# Minibinder mutations against a bacterial HxlR family transcriptional regulator

Target sequence: MSTPEQSTTIPYQERTLQSTTSPNTILDHLEHESTIGTTPTTACPIEHTMDIIGGKWTFLILRELFYGTKRFGELERSLHGISPRTLSLRLKELEQRHIIQRTVFSEIPPHVEYSLTEMGLTLRPIFDAMKDWGTTWNVMGATHE

Starting minibinder: SLEMPRKIILEEYRKAKDDPEKFVKFAIYALGGLLYLMLEYGEDPEDRRLIYKYARELQQMIREHAAKMAAKAAAAQ

Predicted complex (target, then binder):
Amino acid sequence: MSTPEQSTTIPYQERTLQSTTSPNTILDHLEHESTIGTTPTTACPIEHTMDIIGGKWTFLILRELFYGTKRFGELERSLHGISPRTLSLRLKELEQRHIIQRTVFSEIPPHVEYSLTEMGLTLRPIFDAMKDWGTTWNVMGATHE
Amino acid sequence: SLEMPRKIILEEYRKAKDDPEKFVKFAIYALGGLLYLMLEYGEDPEDRRLIYKYARELQQMIREHAAKMAAKAAAAQ
């Protein structure tokens, strides 16, 4: 079987990478973790990143937040089937890792909103790449099944 | 089988490894692919183990690229 790049237009080569935020920020982050002087408990920064953003619910949460600020109930409704406990845990993990921010408004009644941080927004090129893989791989899988 | 996605990543690596701008694009593409595989296949323990193995391979490629760029920068001084 030849490479899939010959049989499909892979958007990452032209559309995705040229129209997105600089990929240097992400690569710099992955390269520099070991130079901060801390020894992570995991052996691999990429593996650690995949633990954080590679889960189904985490992907869907971040995808929703690329469209804008959301309240907990809005996320719960959009993520059909998620339990409130699971949603809360995922949001807490993302906040602890500085990918999202939780903002409390002292209005009457008070409410809470979630949004992407500047660091979280740098994940956009990775999400675009995941979408391209999903499109390309489904075409290849359908022809092989 | 996860062999085909891995082969795609390795082939793209070979194309990009000596070109700094292509390498950045490759790294994002490869990470996106690994994340896609985790979403699609990560519930199966054997597939999950393989995907993590591929993640460690990608990290090594990034480290080797960074070392090459640092050496080139030092030689240009």
């Amino acid at each position: 079987m030849s490479t899939p790049e010959q049989s499909t237009t892979i958007p990452y080569q032209e559309r995705t990478l040229q129209s997105t935020t600089s990929p240097n920020t992400i690569l710099d982050h992955l390269e520099h973790e070991s130079t901060i002087g801390t020894t992570p408990t995991t052996a691999c920064p990429i593996e650690h990143t995949m633990d954080i953003i590679g889960g189904k619910w985490t992907f869907l949460i971040l995808r929703e937040l690329f469209y804008g600020t959301k309240r907990f109930g809005e996320l719960e409704r959009s993520l059909h089937g998620i339990s409130p406990r699971t949603l809360s845990l995922r949001l807490k993990e993302l906040e602890q890792r500085h990918i999202i921010q939780r903002t409390v408004f002292s209005e009457i009644p008070p409410h809470v909103e979630y949004s992407l941080t500047e660091m979280g927004l740098t994940l956009r090129p990775i999400f675009d790449a995941m979408k391209d893989w999903g499109t390309t791989w489904n075409v290849m899988g359908a022809t092989h099944e | 089988s996860l062999e085909m996605p891995r082969k795609i990543i390795l082939e793209e690596y070979r194309k990009a490894k000596d070109d700094p701008e292509k390498f950045v694009k490759f790294a994002i593409y490869a990470l996106g692919g690994l994340l896609y595989l985790m979403l699609e296949y990560g519930e199966d323990p054997e597939d999950r183990r393989l995907i993590y193995k591929y993640a460690r391979e990608l990290q090594q490629m990034i480290r080797e690229h960074a070392a090459k760029m640092a050496a080139k920068a030092a030689a240009a001084q």

All structures and outcomes here were predicted computationally, and none was tested in an experiment.

## A55I

A55I was a probable impairment relative to the starting design, which remained the template. Ala55, in binder helix 3, only grazed the target's Cys44, Ile46, Glu47 and Met50. With isoleucine there, the complex could not be modelled reliably. The branched side chain may have needed more room than this spot offered.

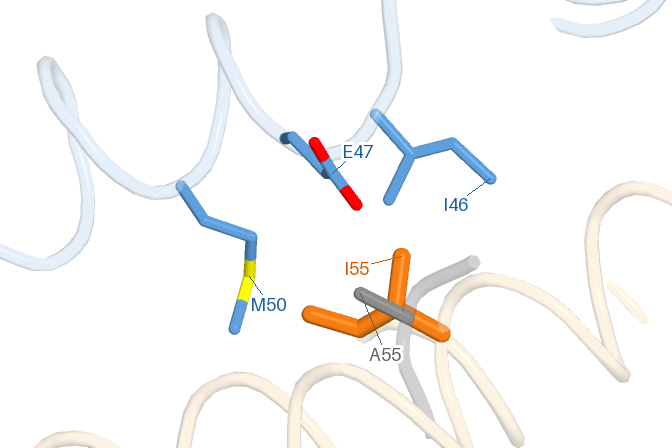
A55I beside target Ile46, Glu47 and Met50, with the old side chain in gray, the new one in orange and target residues in blue. Only one of the repeated predictions is pictured each time, with dashes for its possible hydrogen bonds; only those that persist from model to model count as bonds in the text.

## Y36W

Carrying Y36W, the binder was predicted to attach more firmly, and this mutant became the template. Tyr36, in helix 2, lay against the target's Trp133, Gly134 and Trp137, and tryptophan kept the same partners. Its broader ring probably covered this aromatic patch more fully. The gain came even though binder Ile28 lost contact with target Pro23, and binder Ile62 with target Leu27 and Glu31.

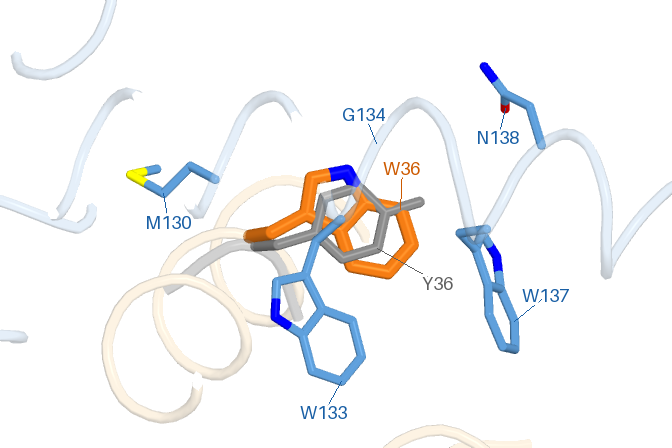
Y36W among target Met130, Trp133, Gly134, Trp137 and Asn138.

## G33V and Q59G

With G33V and Q59G in place, the binder appeared in the prediction to fall far short of the template. In helix 2, valine pressed against target Trp133, which Gly33 had only skimmed, while binder Ile9 and Tyr29 lost their contacts with that tryptophan, including Tyr29's backbone hydrogen bond. In helix 3, glycine gave up Gln59's packing against target Cys44, Pro45 and Ile46 and its hydrogen bond to the Ile46 backbone. Crowding at one site, lost contact at the other, or both could have been responsible.

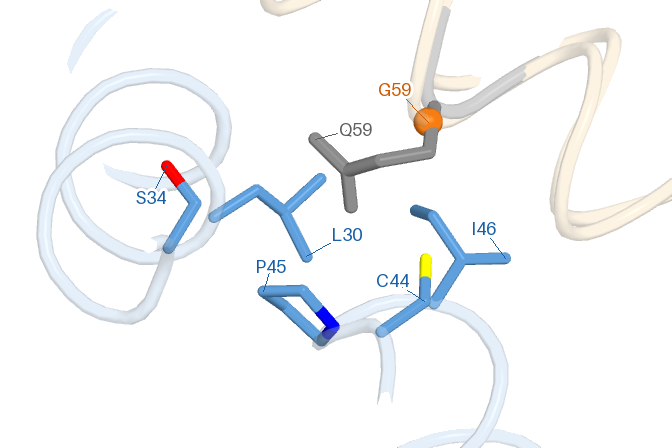
Q59G near target Cys44, Pro45 and Ile46.

## L35V

The L35V mutant was expected to bind more weakly than the template. Leu35, in helix 2, sat among the target's Met50, Ile53 and Met130. The shorter valine still reached Ile53 and Met130 but no longer Met50, so it probably filled this hydrophobic site less well. Valine is also less favorable than leucine in a helix.

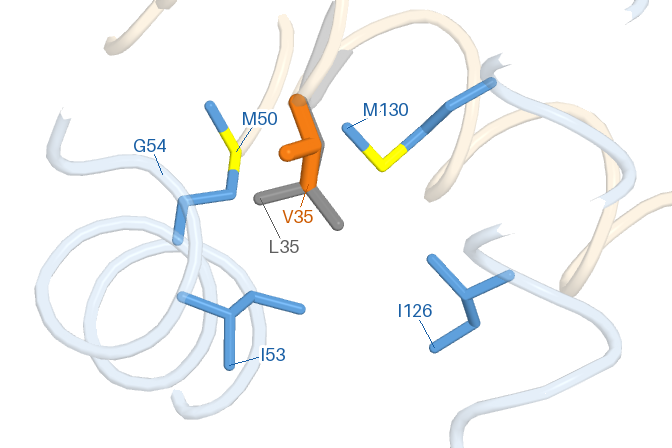
L35V with target Met50, Ile53 and Met130.

## Y52R

For Y52R, the predicted consequence was a gain in complex formation, and the mutation joined Y36W in the template. Tyr52, in helix 3, had rested against the target's Glu47 and Asp51 and hydrogen-bonded to Asp51. Arginine stayed against Glu47 and formed salt bridges with both. A long, positively charged side chain evidently suited this acidic patch better than a neutral ring.

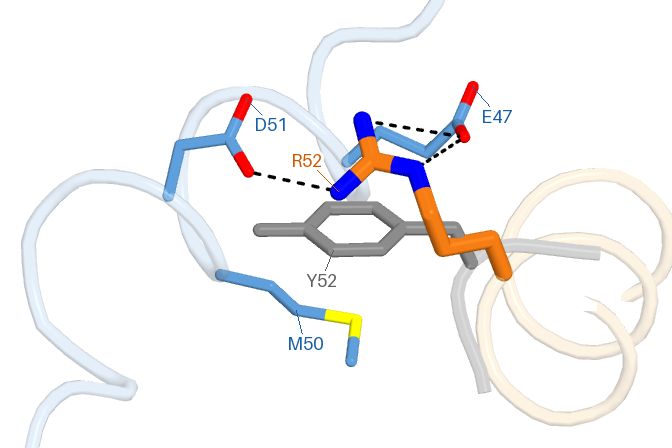
Y52R facing target Glu47, Met50 and Asp51.

## P5L

P5L weakened the modelled binding and was not kept. Pro5, in helix 1, lay against target Trp133 and Trp137, and so did leucine. Elsewhere, binder Val24 gained a contact with target Asn24. These contacts did not explain the loss.

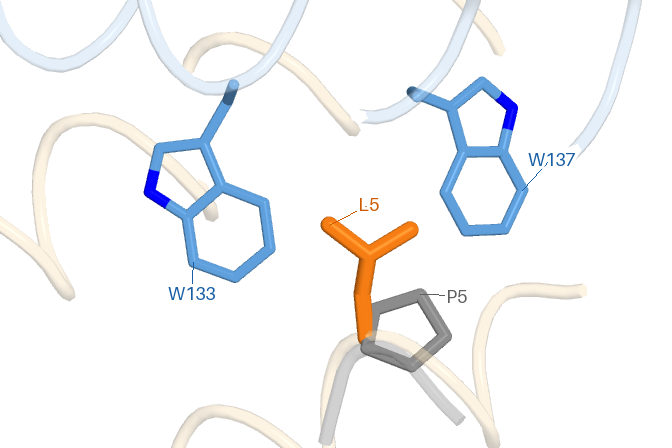
P5L next to target Trp133 and Trp137.

## Q59N and I62H

Q59N with I62H was a probable improvement, and both helix 3 mutations entered the template. The shorter Asn59 stayed against target Cys44 and Ile46, but lost glutamine's contact with Pro45 and its hydrogen bond to the Ile46 backbone. His62 only brushed Ile46, against which isoleucine had packed. Binder Arg63 also lost a hydrogen bond to the backbone of target Ala43. The thinner contacts did not account for the gain, and neither mutation could be credited alone.

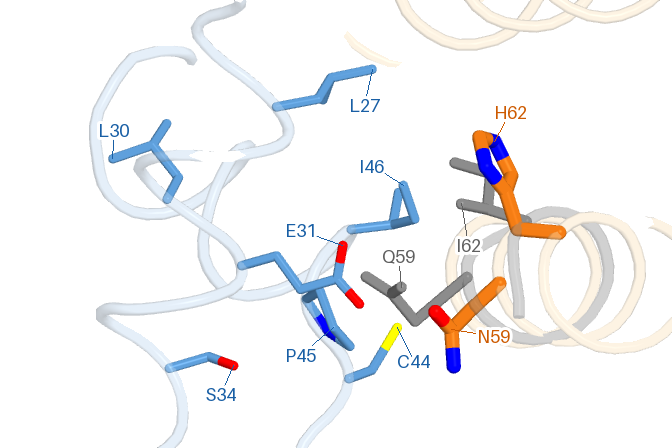
Q59N and I62H near target Leu27, Glu31, Cys44, Pro45 and Ile46.

## L35F and M38S

Carrying L35F and M38S, the binder was predicted to hold the target less firmly than the template did. Phe35 kept leucine's partners and also reached target Thr49 and Ile126, while binder Leu31 gained a contact with target Ile46. Ser38, further along helix 2, hardly reached target Met50 and Gly54, whereas methionine had lain against Met50. The ring may have been too bulky, or the serine too short to cover Met50. In either case, the added contacts did not yield a better design.

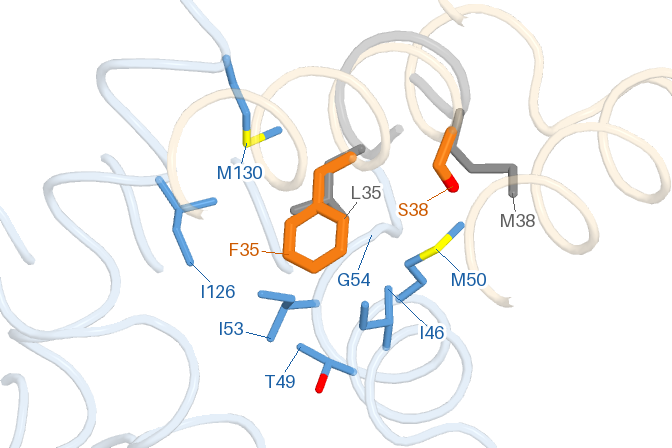
L35F and M38S with target Thr49, Met50, Ile53, Gly54, Ile126 and Met130.

## M38R

With M38R in place, the binder appeared to roughly match the template in predicted binding, so Met38 stayed. Arginine leaned on target Met50 as methionine had. Its long aliphatic stem probably supplied similar packing, with the charged tip able to remain in solvent.

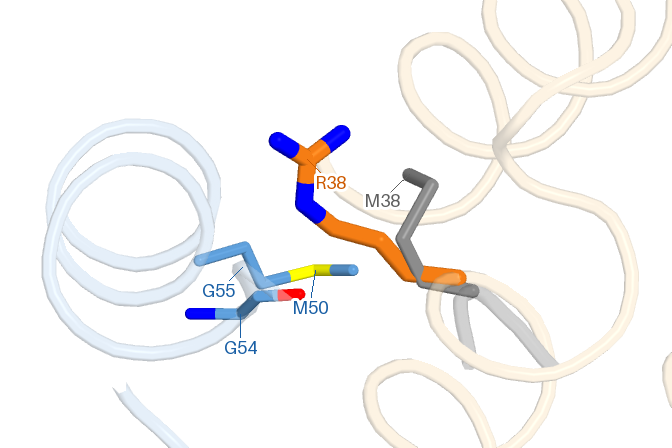
M38R beside target Met50, Gly54 and Gly55.

## L34I and L58F

The mutant with L34I and L58F was expected to bind far more weakly than the template. Position 34, in helix 2, still touched target Met50, and position 58, in helix 3, still touched target Ile46. The unchanged partners left the drop unexplained. Branching near the backbone at 34 or a bulky ring at 58 might have disturbed how the binder's helices fitted together, but neither was tested alone.

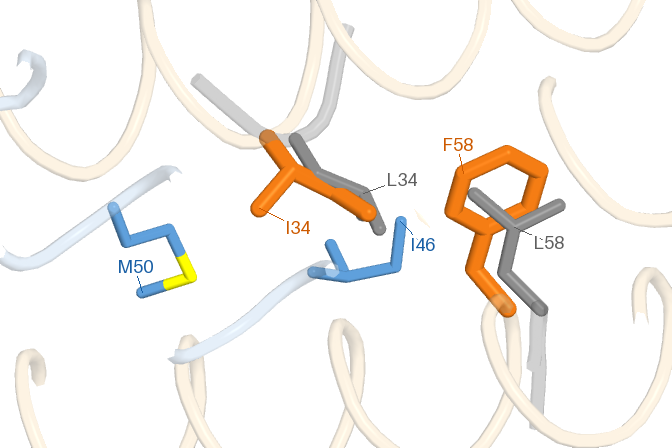
L34I and L58F with target Ile46 and Met50.

## Y29E and N59F

For Y29E with N59F, the predicted consequence was a large loss in complex formation. Glu29, in helix 2, kept the backbone hydrogen bond to target Trp133 but lost tyrosine's packing against it, and brought a negative charge close to target Asp132. Phe59 touched target Cys44 and Pro45, where asparagine had touched Cys44 and Ile46. Charge repulsion and lost aromatic packing were plausible causes, although the phenylalanine may also have contributed.

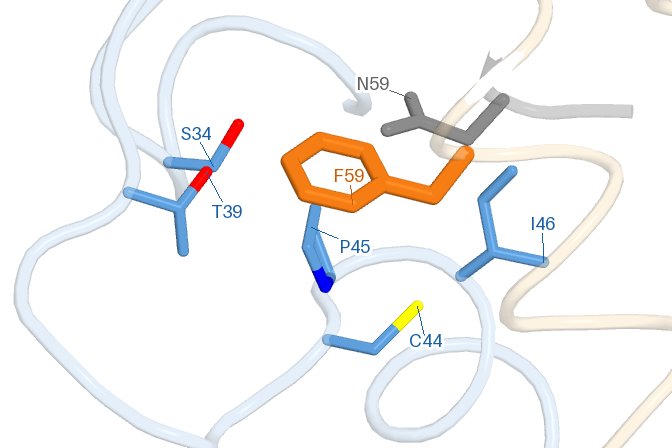
N59F near target Cys44, Pro45 and Ile46.

## G32Y

G32Y greatly weakened the computed binding. Gly32, in helix 2, lay close to the target's Ile126, Ala129, Met130 and Trp133 while making only faint contact. The tyrosine mutant had no dependable placement on the target. Glycine probably let the two helices approach closely, leaving no space for a large ring.

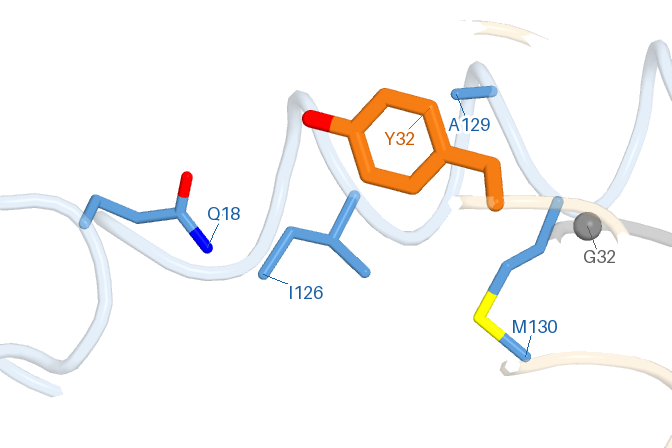
G32Y with target Ile126, Ala129 and Met130.

## L31I and L35V

L31I with L35V was a probable impairment, and a large one. Both helix 2 positions kept their target partners: Leu27 and Ile126 for Ile31, and Met50, Ile53 and Met130 for Val35. Around them, binder Leu39 gained contacts with target Gly54 and Gly55, and binder Ala55 with target Glu47, while binder Ile28 lost target Ile126.

L35V alone had been unfavorable on an earlier template, although there it had lost Met50, so that contact could not be the whole explanation. Having both side chains branched next to the backbone may have altered how helix 2 sat on the target.

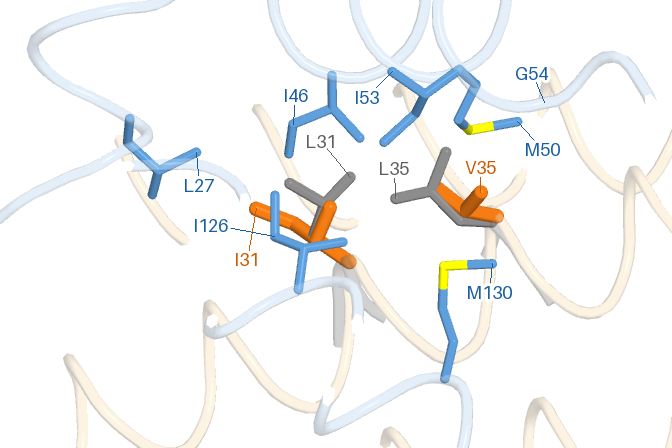
L31I and L35V among target Leu27, Met50, Ile53, Ile126 and Met130.

## L35D

Carrying L35D, the binder was predicted to attach far less firmly, and no trustworthy arrangement of the complex emerged. Aspartate put a short, charged side chain where leucine had met target Met50, Ile53 and Met130. Burying a carboxylate among nonpolar residues is costly, which probably explained the result.

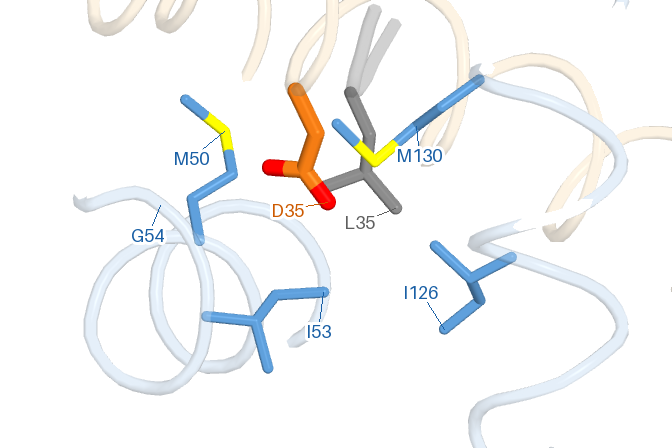
L35D with target Met50, Ile53 and Met130.

## G33L

With G33L in place, the binder appeared in the model to underperform the template by a wide margin. Leucine made fuller contact with target Trp133 than glycine had, but the binder shifted on the target. Binder Pro5 and Ile9 came away from Trp133, and Tyr29 lost its backbone hydrogen bond to it. The similar losses in the G33V double mutant suggested that a bulky side chain here pushed the tryptophan's other partners away.

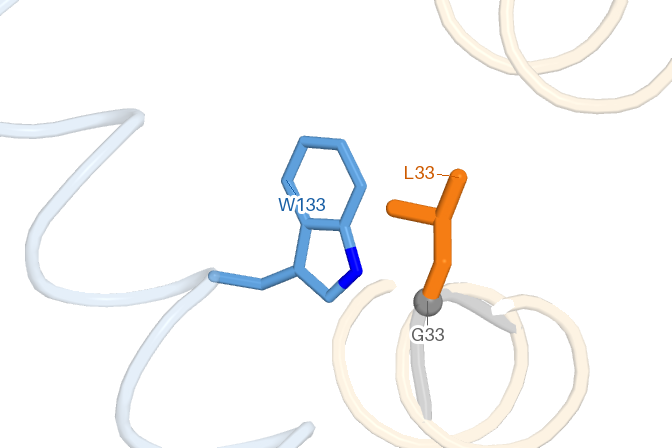
G33L beside target Trp133, with the old binder laid onto the new pose.

## I8L

The I8L mutant was expected to bind about as well as the template, and Ile8 was retained. Both side chains touched target Trp133 from helix 1. This position seemed to accept either shape of a similarly sized hydrophobic residue.

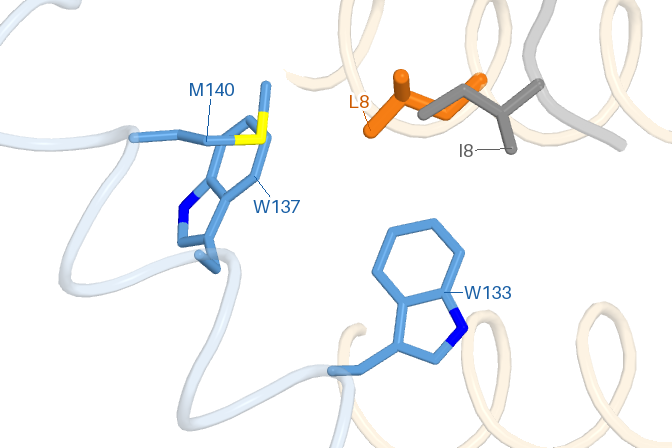
I8L near target Trp133, Trp137 and Met140.

## P5W

For P5W, the prediction showed little difference in complex formation, so Pro5 stayed. Tryptophan kept proline's contacts with target Trp133 and Trp137, and binder Leu37 gained one with Trp137. Since leucine had fared worse at this position, side-chain size alone did not explain the outcomes. Aromatic packing may have made up for replacing proline in a way that leucine could not.

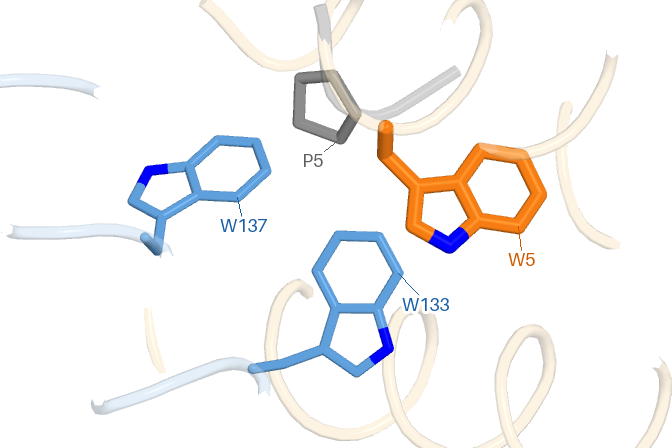
P5W beside target Trp133 and Trp137, with the old binder laid onto the new pose.

## Final design

The best design carried Y36W, Y52R, Q59N and I62H. It was predicted to bind far better than the starting minibinder, with a confidently modelled interface.

Final sequence: SLEMPRKIILEEYRKAKDDPEKFVKFAIYALGGLLWLMLEYGEDPEDRRLIRKYARELNQMHREHAAKMAAKAAAAQ

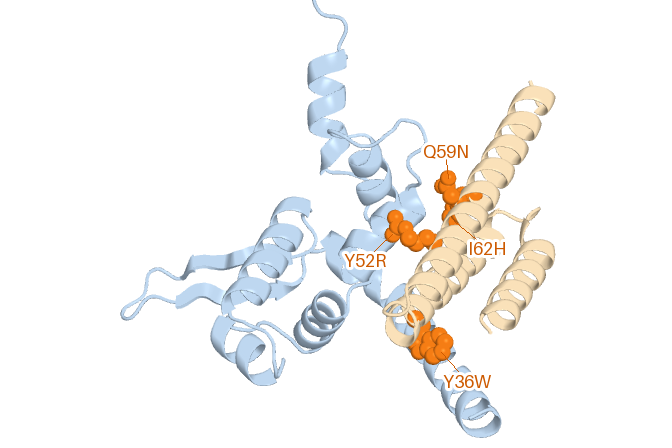
The whole final complex, with the target in pale blue, the binder in pale orange and the side chains that differ from the start as orange spheres.

## What the predictions favored against this target

The predictions favored a close, nonpolar fit around the target's Trp133 and Trp137. Binder Met4, Pro5, Ile8, Ile9, Tyr29 and Trp36 covered this patch, and tryptophan did better than tyrosine at 36. Leucine was tolerated at 8 and tryptophan at 5, but leucine at 5 was unfavorable. Glycine was preferred at binder positions 32 and 33, where the bulky replacements tried were strongly disfavored.

The target's Met50, Ile53, Ile126 and Met130 formed a hydrophobic surface met by binder Leu31, Leu34, Leu35 and Leu39. Leucine was the best residue tried at 35: valine lost ground and aspartate much more. Paired mutations that placed isoleucine at 31 or 34, or phenylalanine at 35 or 58, also fared poorly, though the blame could not be divided. At 38, both methionine and arginine could cover target Met50.

At the target's Glu47 and Asp51, the predictions favored positive charge, supplied by binder Arg52, with Arg56 also pairing with Glu47. Beside target Cys44 and Ile46, they favored a small alanine at binder position 55, with Leu58 alongside and the Asn59 and His62 pair. The changes to avoid were bulk where the binder approached the target most closely, a charge in the hydrophobic site and, less certainly, an acidic residue near target Asp132.